Biochemist: How does an antibody grip a surface where exposed hydrophobic side chains lie among carboxylates, an arginine and open backbone? That is the problem posed by this DUF2188 domain-containing protein from Methylobacteriaceae.

Target sequence: MKFTISANTPDGPVAFQTGSPEAALDRARILADEEAQEVRVTDMHGRVYETDAFDGCFVRSQASSRLDPEPSS

Starting antibody Fv: VH: EVQLVQSGAEVKKPGSSVKVSCKASGYFFDFFYYSWVRQAPGQGLEWMGEISGYKLSAYYAQKFQGRVTITADESTSTAYMELSSLRSEDTAVYYCARATFVTRLFPYWGQGTLVTVSS VL: NFMLTQPHSVSESPGKTVTISCTRSSGSIDSKSLQWYQQRPGSAPTTVIYRGSKRPSGVPDRFSGSIDSSSNSASLTISGLKTEDEADYYCQSYDSSLRVAVFGGGTKLTVL

The two are predicted to dock like this:
């Protein structure tokens, strides 16, 4: 299982990879808490999830339906 | 859980170099910056520079540019700081700290390494 | 580069309230990267406030932080002072355009 965690930071874009959905969520929550921009988790099927800042849950992004070139590869 | 363990105290002569290590345990070495901050006796905290665990790129405070080299070894989760051309004014406790990507908050600090520069 | 200026020392009696200022010399103070650390003798600093006003888990709510854009400054406020609050306090900020982190000069808090 492969997840890519991506965001825009003041020092440039980042993309981290992990095999654990729990580690992916944890990294995404840290980035979102620090207000990094466009925090996304992409699964191995190219589905893009954006954080819901209200309760820290990820929700499927409308953008994923456009075959986003996603950082998953 | 997260620990930053630094190498032991050092006594150095003027003109020599010192290399301090900082071994990180716990999480994702690639997900953080590792910063070096020093404190001379009775003085404040002074940021020296950092290295990204993500790209292994290092950045230095202007004051230390040319004398400090910060490196890391991903396989051992260890950051290093080397300060060259030591002077008595470099006598200080040298801390490593783990920094967050956006704010450079330092939630975790090593225990500090005393470097004494004397004749 | 910029400086963060703090008073050298402050003192106050137990149970009272103290405020420690941190003024940025050039460029605008940024609440997204403004931290406060407590340091006791012989120990590494610990975080008491981050991102201007947030408290880490385990830090009492009598510690609070604020930003005043008009004076280009941050404040650490400690209410209900206790003798264990006696320590050095540092503000810190990171500026991504300059690629530099800066600490304030530090403030010694004495609780008498």
């Amino acid at each position: 299982m492969k997840f890519t965690i991506s965001a825009n930071t003041p020092d440039g874009p980042v993309a981290f990879q992990t095999g654990s959905p729990e580690a992916a969520l944890d990294r995404a929550r840290i980035l979102a808490d620090e207000e990094a921009q466009e925090v996304r988790v992409t699964d191995m099927h190219g589905r893009v999830y954006e954080t819901d800042a209200f309760d820290g849950c990820f929700v499927r992004s409308q953008a994923s339906s456009r075959l986003d070139p996603e950082p998953s590869s | 859980e997260v620990q930053l363990v630094q190498s032991g105290a050092e006594v150095k002569k003027p003109g020599s170099s010192v290399k301090v290590s900082c071994k990180a345990s716990g999480y994702f070495f690639d997900f953080f910056y590792y910063s070096w901050v020093r404190q001379a006796p009775g003085q404040g905290l002074e940021w020296m520079g950092e290295i990204s665990g993500y790209k292994l790129s290092a950045y230095y405070a202007q004051k230390f540019q040319g004398r400090v080299t910060i490196t890391a070894d991903e396989s051992t989760s260890t950051a290093y700081m080397e300060l060259s051309s030591l002077r008595s004014e470099d006598t200080a406790v040298y801390y490593c700290a783990r920094a967050t990507f956006v704010t450079r908050l330092f939630p975790y600090w090593g225990q500090g390494t005393l470097v004494t520069v004397s004749s | 580069n910029f400086m963060l200026t703090q008073p050298h020392s402050v003192s106050e009696s137990p149970g009272k309230t103290v405020t420690i200022s941190c003024t940025r010399s050039s460029g605008s103070i940024d609440s997204k990267s403004l931290q406060w650390y407590q340091q006791r003798p012989g120990s590494a600093p610990t975080t008491v406030i981050y991102r201007g006003s947030k408290r880490p888990s385990g830090v009492p709510d009598r510690f609070s932080g604020s930003i005043d854009s008009s004076s280009n400054s941050a404040s650490l406020t400690i209410s209900g002072l206790k003798t264990e609050d006696e320590a050095d306090y540092y503000c810190q900020s990171y500026d991504s355009s300059l690629r530099v982190a800066v600490f304030g000069g530090g403030t010694k808090l004495t609780v008498l």

Structural biologist: All structures and binding effects here are computed, not measured. Numbering is sequential along each chain. Binder residues carry VH or VL, and unprefixed residues are the target's. The site spans a loop around D11, a strand bearing V14 and F16, and a helix presenting R27, I30, L31, D33 and E34. Each variant is compared with the parent sequence, the best design so far.

Biochemist: Evaluate VH Y27→K with VH F101→N: better, worse or equivalent?

Structural biologist: About equivalent in the prediction, so the parent stays. VH Y27 in CDR-H1 grazes D26, while lysine makes no lasting contact. In CDR-H3, VH F101 lies against V14 and F16, whereas asparagine meets L31. Neither ring appears indispensable here.

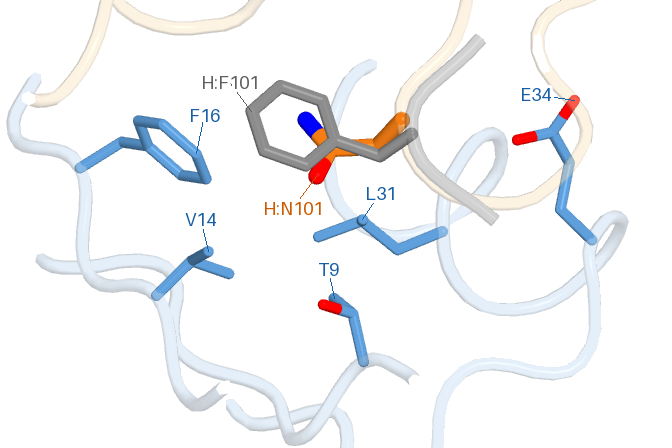
VH F101→N near T9, V14, F16, L31 and E34, with the old side chain gray, the new one orange and target residues blue. Each close-up shows one of several predicted models, with close polar atoms joined by dashes; some don't hold up in repeat predictions, and the text doesn't count them.

Biochemist: Is VH Y27→L with VL K32→E a stronger binder than the parent sequence?

Structural biologist: No, it is predicted weaker. The tyrosine brushes D26, and VL K32 in CDR-L1 brushes E35. The variant has no reliable pose, so repulsion between the new glutamate and E35 is only a possibility.

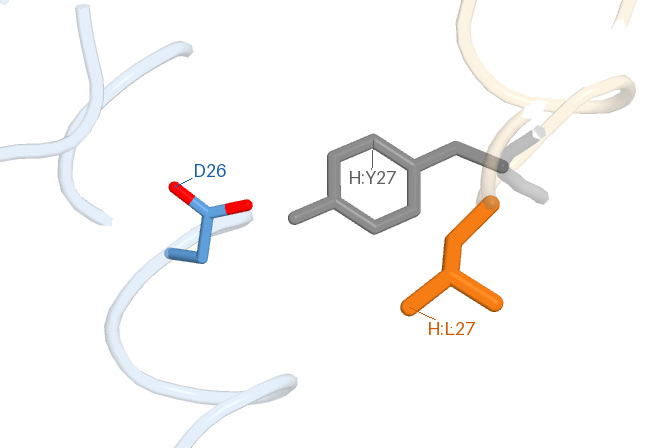
VH Y27→L beside target D26.

Biochemist: Summarise the binding consequence of VL K32→Y alone.

Structural biologist: Reduced binding is predicted, with no trustworthy placement. Although the lysine scarcely reaches E35, its positive charge may suit that acidic neighbourhood.

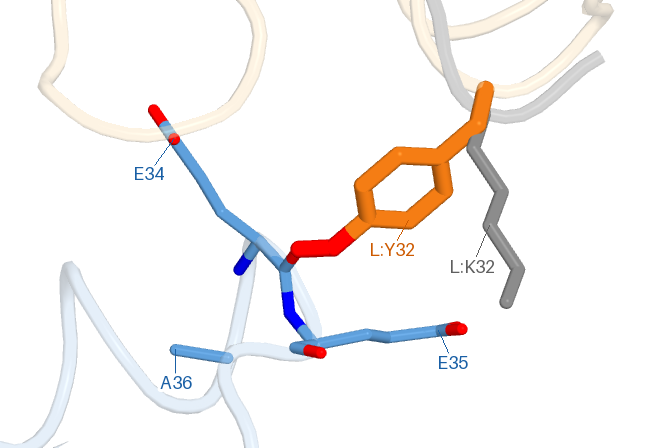
VL K32→Y with target E34, E35 and A36.

Biochemist: For VH D30→I with VL R51→K, which way does binding move?

Structural biologist: Sharply downward, by computation. In the parent, VH D30 in CDR-H1 forms a salt bridge with R27, and VL R51 in CDR-L2 holds the side chain and backbone of D33. The variant's pose is uncertain, and neither replacement can be singled out.

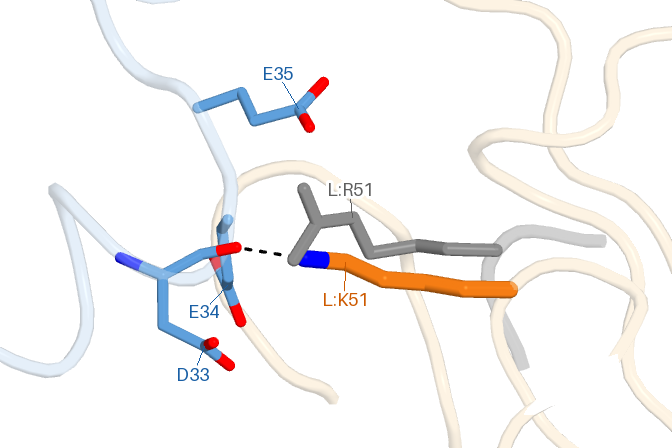
VL R51→K with target D33, E34 and E35.

Biochemist: Is VH K55→Y with VH T103→S better, worse or the same?

Structural biologist: Better, as modelled, and both are carried forward. VH K55 in CDR-H2 has no stable partner, but tyrosine rests against D11 and G12 and hydrogen-bonds to the backbone of G12 and P13. In CDR-H3, serine keeps threonine's hydrogen bond to E34 and trades its packing for a bond through its own backbone. Either replacement could supply the gain.

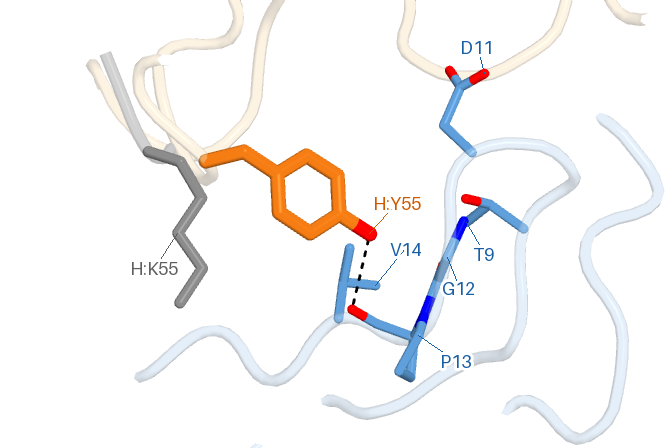
VH K55→Y with target T9, D11, G12, P13 and V14.

Biochemist: How does VH V102→T rate: better, worse or equivalent?

Structural biologist: A worse predicted binder. This CDR-H3 valine nestles against P10 and E34. Threonine keeps the main-chain bond to E34 and adds a bond to that residue's backbone, but loses the packing. The bond from VL Y94 to D11 also goes. Since the side chains are similar in shape, nonpolar surface probably matters here.

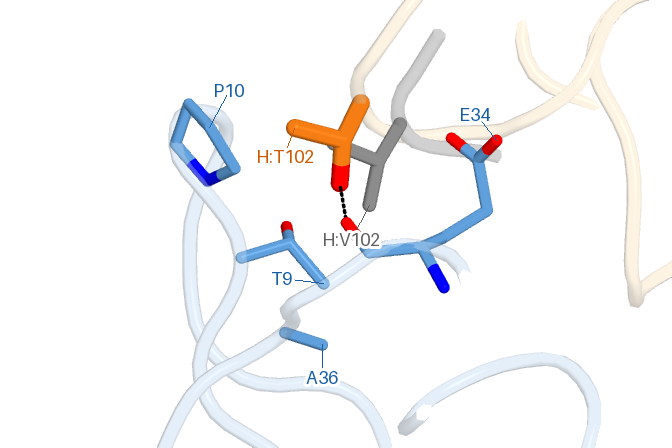
VH V102→T with target T9, P10, E34 and A36.

Biochemist: Does VH T100→W with VH R104→Y bind more strongly?

Structural biologist: No, it is predicted far weaker. In the parent's CDR-H3, the threonine hydrogen-bonds to E34 and the arginine pairs with D11. Bulky aromatics may serve these carboxylates poorly, though there is no dependable pose to check.

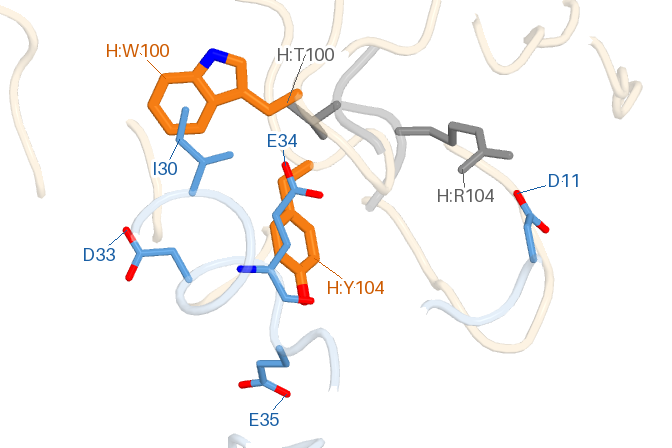
VH T100→W and VH R104→Y with target D11, I30, D33, E34 and E35.

Biochemist: What is the consequence of VH F31→E?

Structural biologist: Reduced binding is expected. This CDR-H1 phenylalanine sits between strand and helix, touching F16, R27, I30 and L31. Glutamate retains only R27, and VL Y94 loses its bond to D11. A new salt bridge to R27 apparently cannot repay the lost hydrophobic contact.

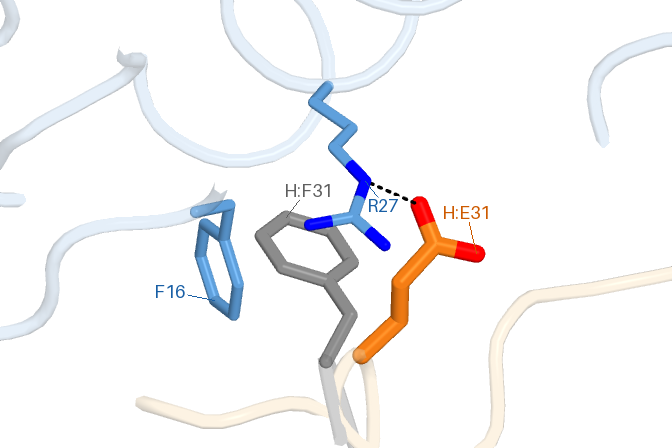
VH F31→E with target F16 and R27, the old binder laid onto the new pose.

Biochemist: Give the direction of any change for VH Y55→K with VL R99→Y.

Structural biologist: Steeply downward in predicted binding. The pair removes the tyrosine lying along the D11 loop and a CDR-L3 arginine that only skims D11 in this parent. Losing the loop contacts is a plausible cause, but no convincing pose emerges.

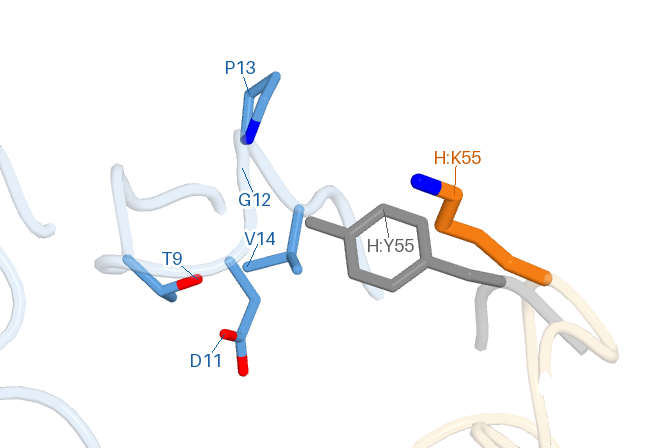
VH Y55→K with target T9 and D11 through V14, the variant laid onto the earlier design's pose.

Biochemist: Is VH V102→F with VL R99→K better, worse or the same as the parent sequence?

Structural biologist: Worse, by prediction. Phenylalanine touches T9, P10, E35 and Q37 but gives up valine's backbone bond to E34. The lysine gains a salt bridge to D11 while VH R104 loses its own. The larger ring may displace CDR-H3.

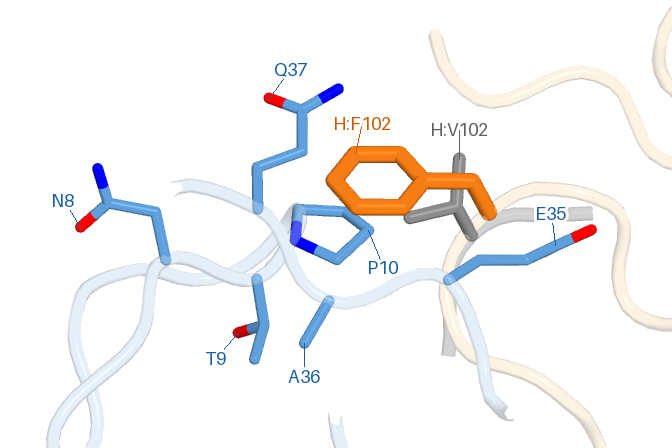
VH V102→F with target T9, P10, E35 and Q37, the old binder laid onto the new pose.

Biochemist: Evaluate VH F31→L with VL S33→Y.

Structural biologist: A worse binder in the model. Leucine keeps F16, R27 and L31 but misses I30, perhaps filling the space less well. Neither side chain at VL 33 makes steady contact. Elsewhere, VH Y54 loses its packing against A15, and VL Y94 its bond to D11.

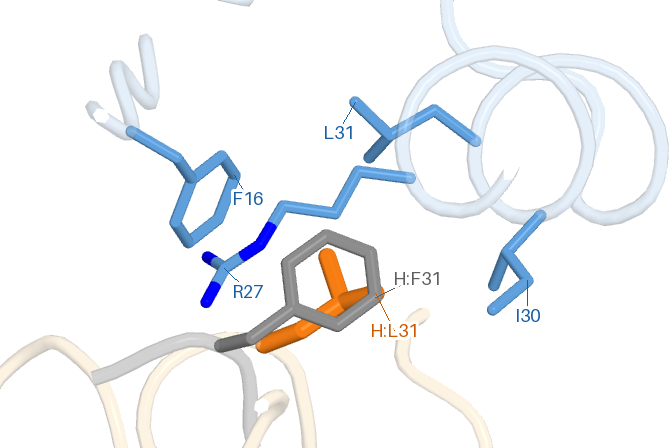
VH F31→L with target F16, R27, I30 and L31.

Biochemist: Is VH F101→L a stronger binder than the parent sequence?

Structural biologist: Yes, it is predicted stronger and becomes the parent. Phenylalanine here touches T9, V14 and F16, and leucine only F16. VL Y94 gains packing against D11, while VH Y33 loses its bond there. Leucine may fit more comfortably, but the contacts do not explain the gain.

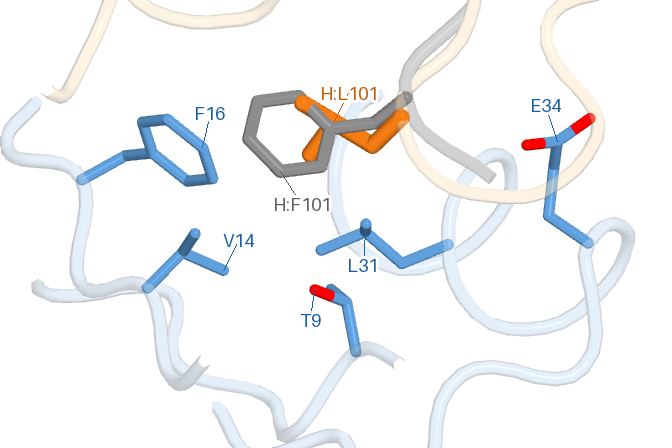
VH F101→L with target T9, V14, F16, L31 and E34.

Biochemist: Summarise the effect of VH Y54→M with VH S103→D.

Structural biologist: Greatly reduced binding is predicted. VH Y54 in CDR-H2 covers V14, A15 and F16 and bonds to the A15 backbone, whereas methionine keeps only F16. Aspartate puts negative charge beside E34, where serine offers hydrogen bonds. The pose shifts, breaking the bonds from VH Y55 to P13 and VH T100 to E34. Both replacements may contribute.

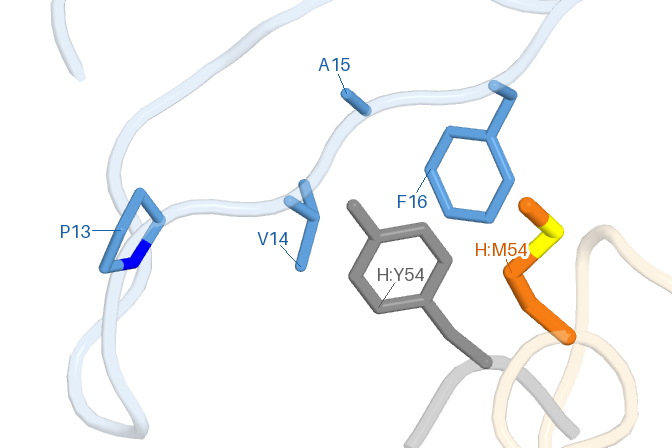
VH Y54→M with target P13, V14, A15 and F16.

Biochemist: Which way does binding go with VH T100→Y and VH V102→F?

Structural biologist: Far downward, as computed. Tyrosine leans on I30 and E34 but lacks threonine's hydrogen bond to E34. Phenylalanine preserves valine's contacts this time, yet VH R104 and VL Y94 lose their polar links to D11. The combined bulk may disturb the fit.

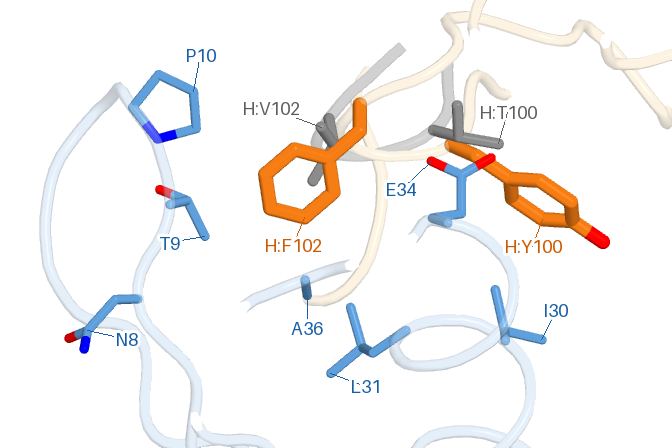
VH V102→F and VH T100→Y with target T9, P10, I30, E34 and A36.

Biochemist: Is VH F31→Y better, worse or the same?

Structural biologist: Much worse, the prediction says. The ring retains F16 and R27 but loses I30 and L31. VH Y54 no longer packs against A15, and VH Y33 takes over from VL Y94 at D11. The only chemical addition is a hydroxyl, which this hydrophobic niche probably cannot accommodate.

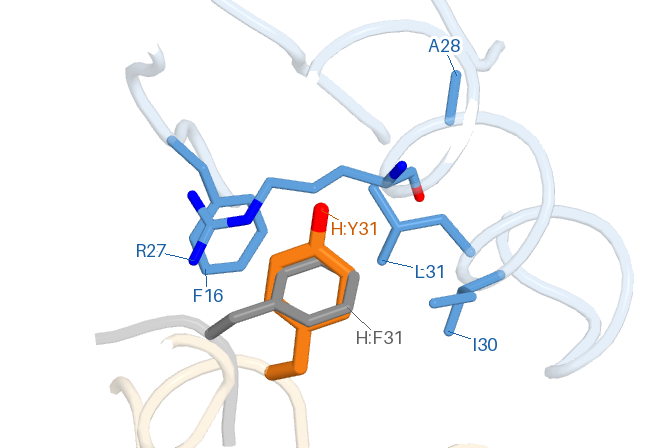
VH F31→Y with target F16, R27, A28, I30 and L31.

Biochemist: Evaluate VH Y33→L with VL Y94→W.

Structural biologist: Roughly equivalent in predicted binding, so neither is kept. VH Y33 in CDR-H1 grazes D11, and VL Y94 in CDR-L3 rests against it and hydrogen-bonds to it. Neither new residue holds a contact, which suggests those interactions are dispensable.

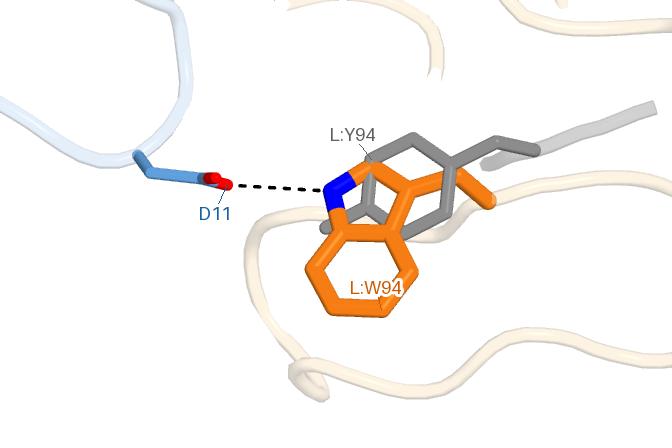
VL Y94→W beside target D11.

Biochemist: Does VH F28→E with VL R51→K bind more strongly than the parent sequence?

Structural biologist: Yes, stronger binding is predicted, and both are carried forward. VH F28 in CDR-H1 lies against T18, A23 and R27, while glutamate hydrogen-bonds to T18 and pairs with R27. At VL 51, lysine loses arginine's packing but keeps its D33 backbone bond and E35 salt bridge, adding a bridge to D33. VH Y27 also gains contact with I30. Better charge matching may explain the pair's advantage.

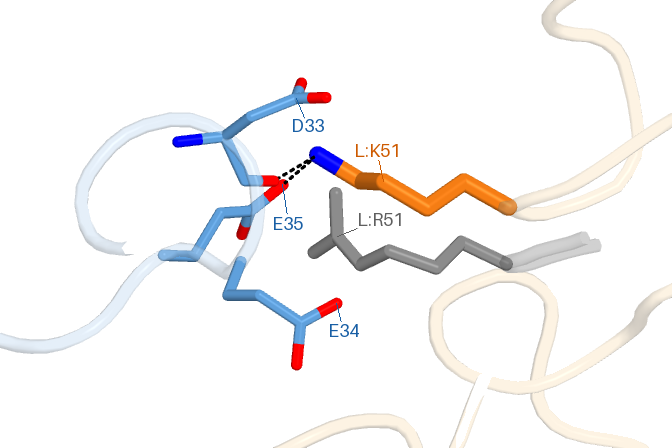
VL R51→K with target D33, E34 and E35.

Biochemist: Summarise the consequence of VH T100→E with VL K51→R.

Structural biologist: Much reduced binding is expected. Glutamate reaches R27 but exchanges threonine's hydrogen bond to E34 for a close approach of like charges. VH Y27 also loses D26, R27 and I30. Arginine keeps lysine's polar contacts, so repulsion at VH 100 is the likelier cause, though it is not isolated.

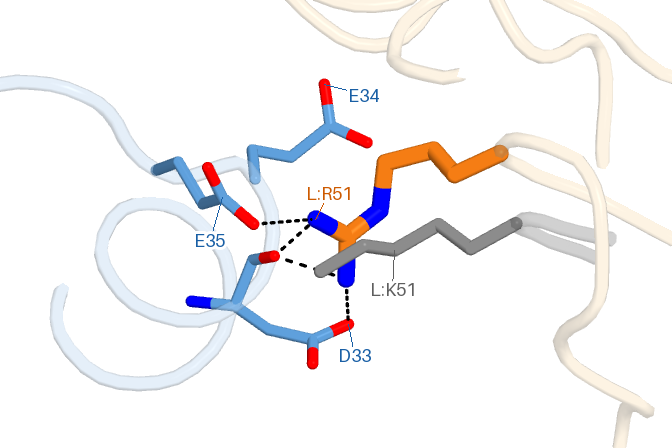
VL K51→R with target D33, E34 and E35.

Biochemist: Which design is best overall?

Structural biologist: The one combining VH F28→E, VH K55→Y, VH F101→L, VH T103→S and VL R51→K. It is predicted to bind far better than the start, with a confidently modelled interface.

Its sequence: VH: EVQLVQSGAEVKKPGSSVKVSCKASGYEFDFFYYSWVRQAPGQGLEWMGEISGYYLSAYYAQKFQGRVTITADESTSTAYMELSSLRSEDTAVYYCARATLVSRLFPYWGQGTLVTVSS VL: NFMLTQPHSVSESPGKTVTISCTRSSGSIDSKSLQWYQQRPGSAPTTVIYKGSKRPSGVPDRFSGSIDSSSNSASLTISGLKTEDEADYYCQSYDSSLRVAVFGGGTKLTVL

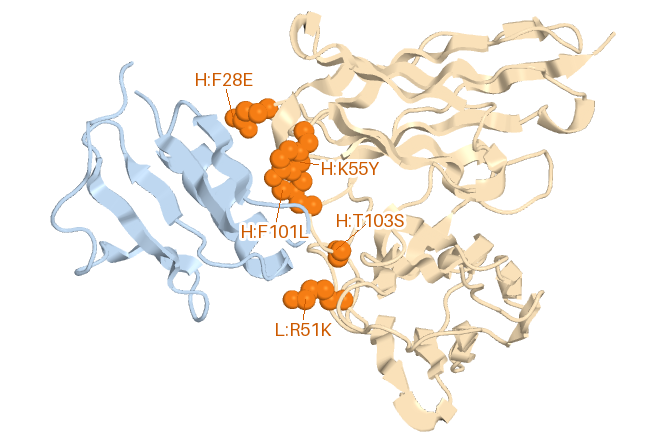
The whole final complex, with the target pale blue, the binder pale orange and side chains that differ from the start as orange spheres.

Biochemist: What does this target want from a binder?

Structural biologist: The predictions favor a closely fitted nonpolar centre: phenylalanine at VH 31 between strand and helix, leucine at VH 101 against F16, and valine at VH 102 against P10. Single replacements support those choices. Tyrosines at VH 54 and VH 55 combine packing with bonds to target backbone, and small hydroxyl side chains at VH 100 and VH 103 hold E34. Around them, the favored design matches charges: VH E28 with R27, VH R104 and VL R99 with D11, VL K32 with E35, and VL K51 with D33 and E35. These preferences are less certain, as most rest on paired replacements.

The predictions argue against polar groups at VH 31 or VH 102, bulky rings at VH 100 or VH 102, and carboxylates beside E34. An added hydrogen bond or salt bridge may not pay if it costs the central packing.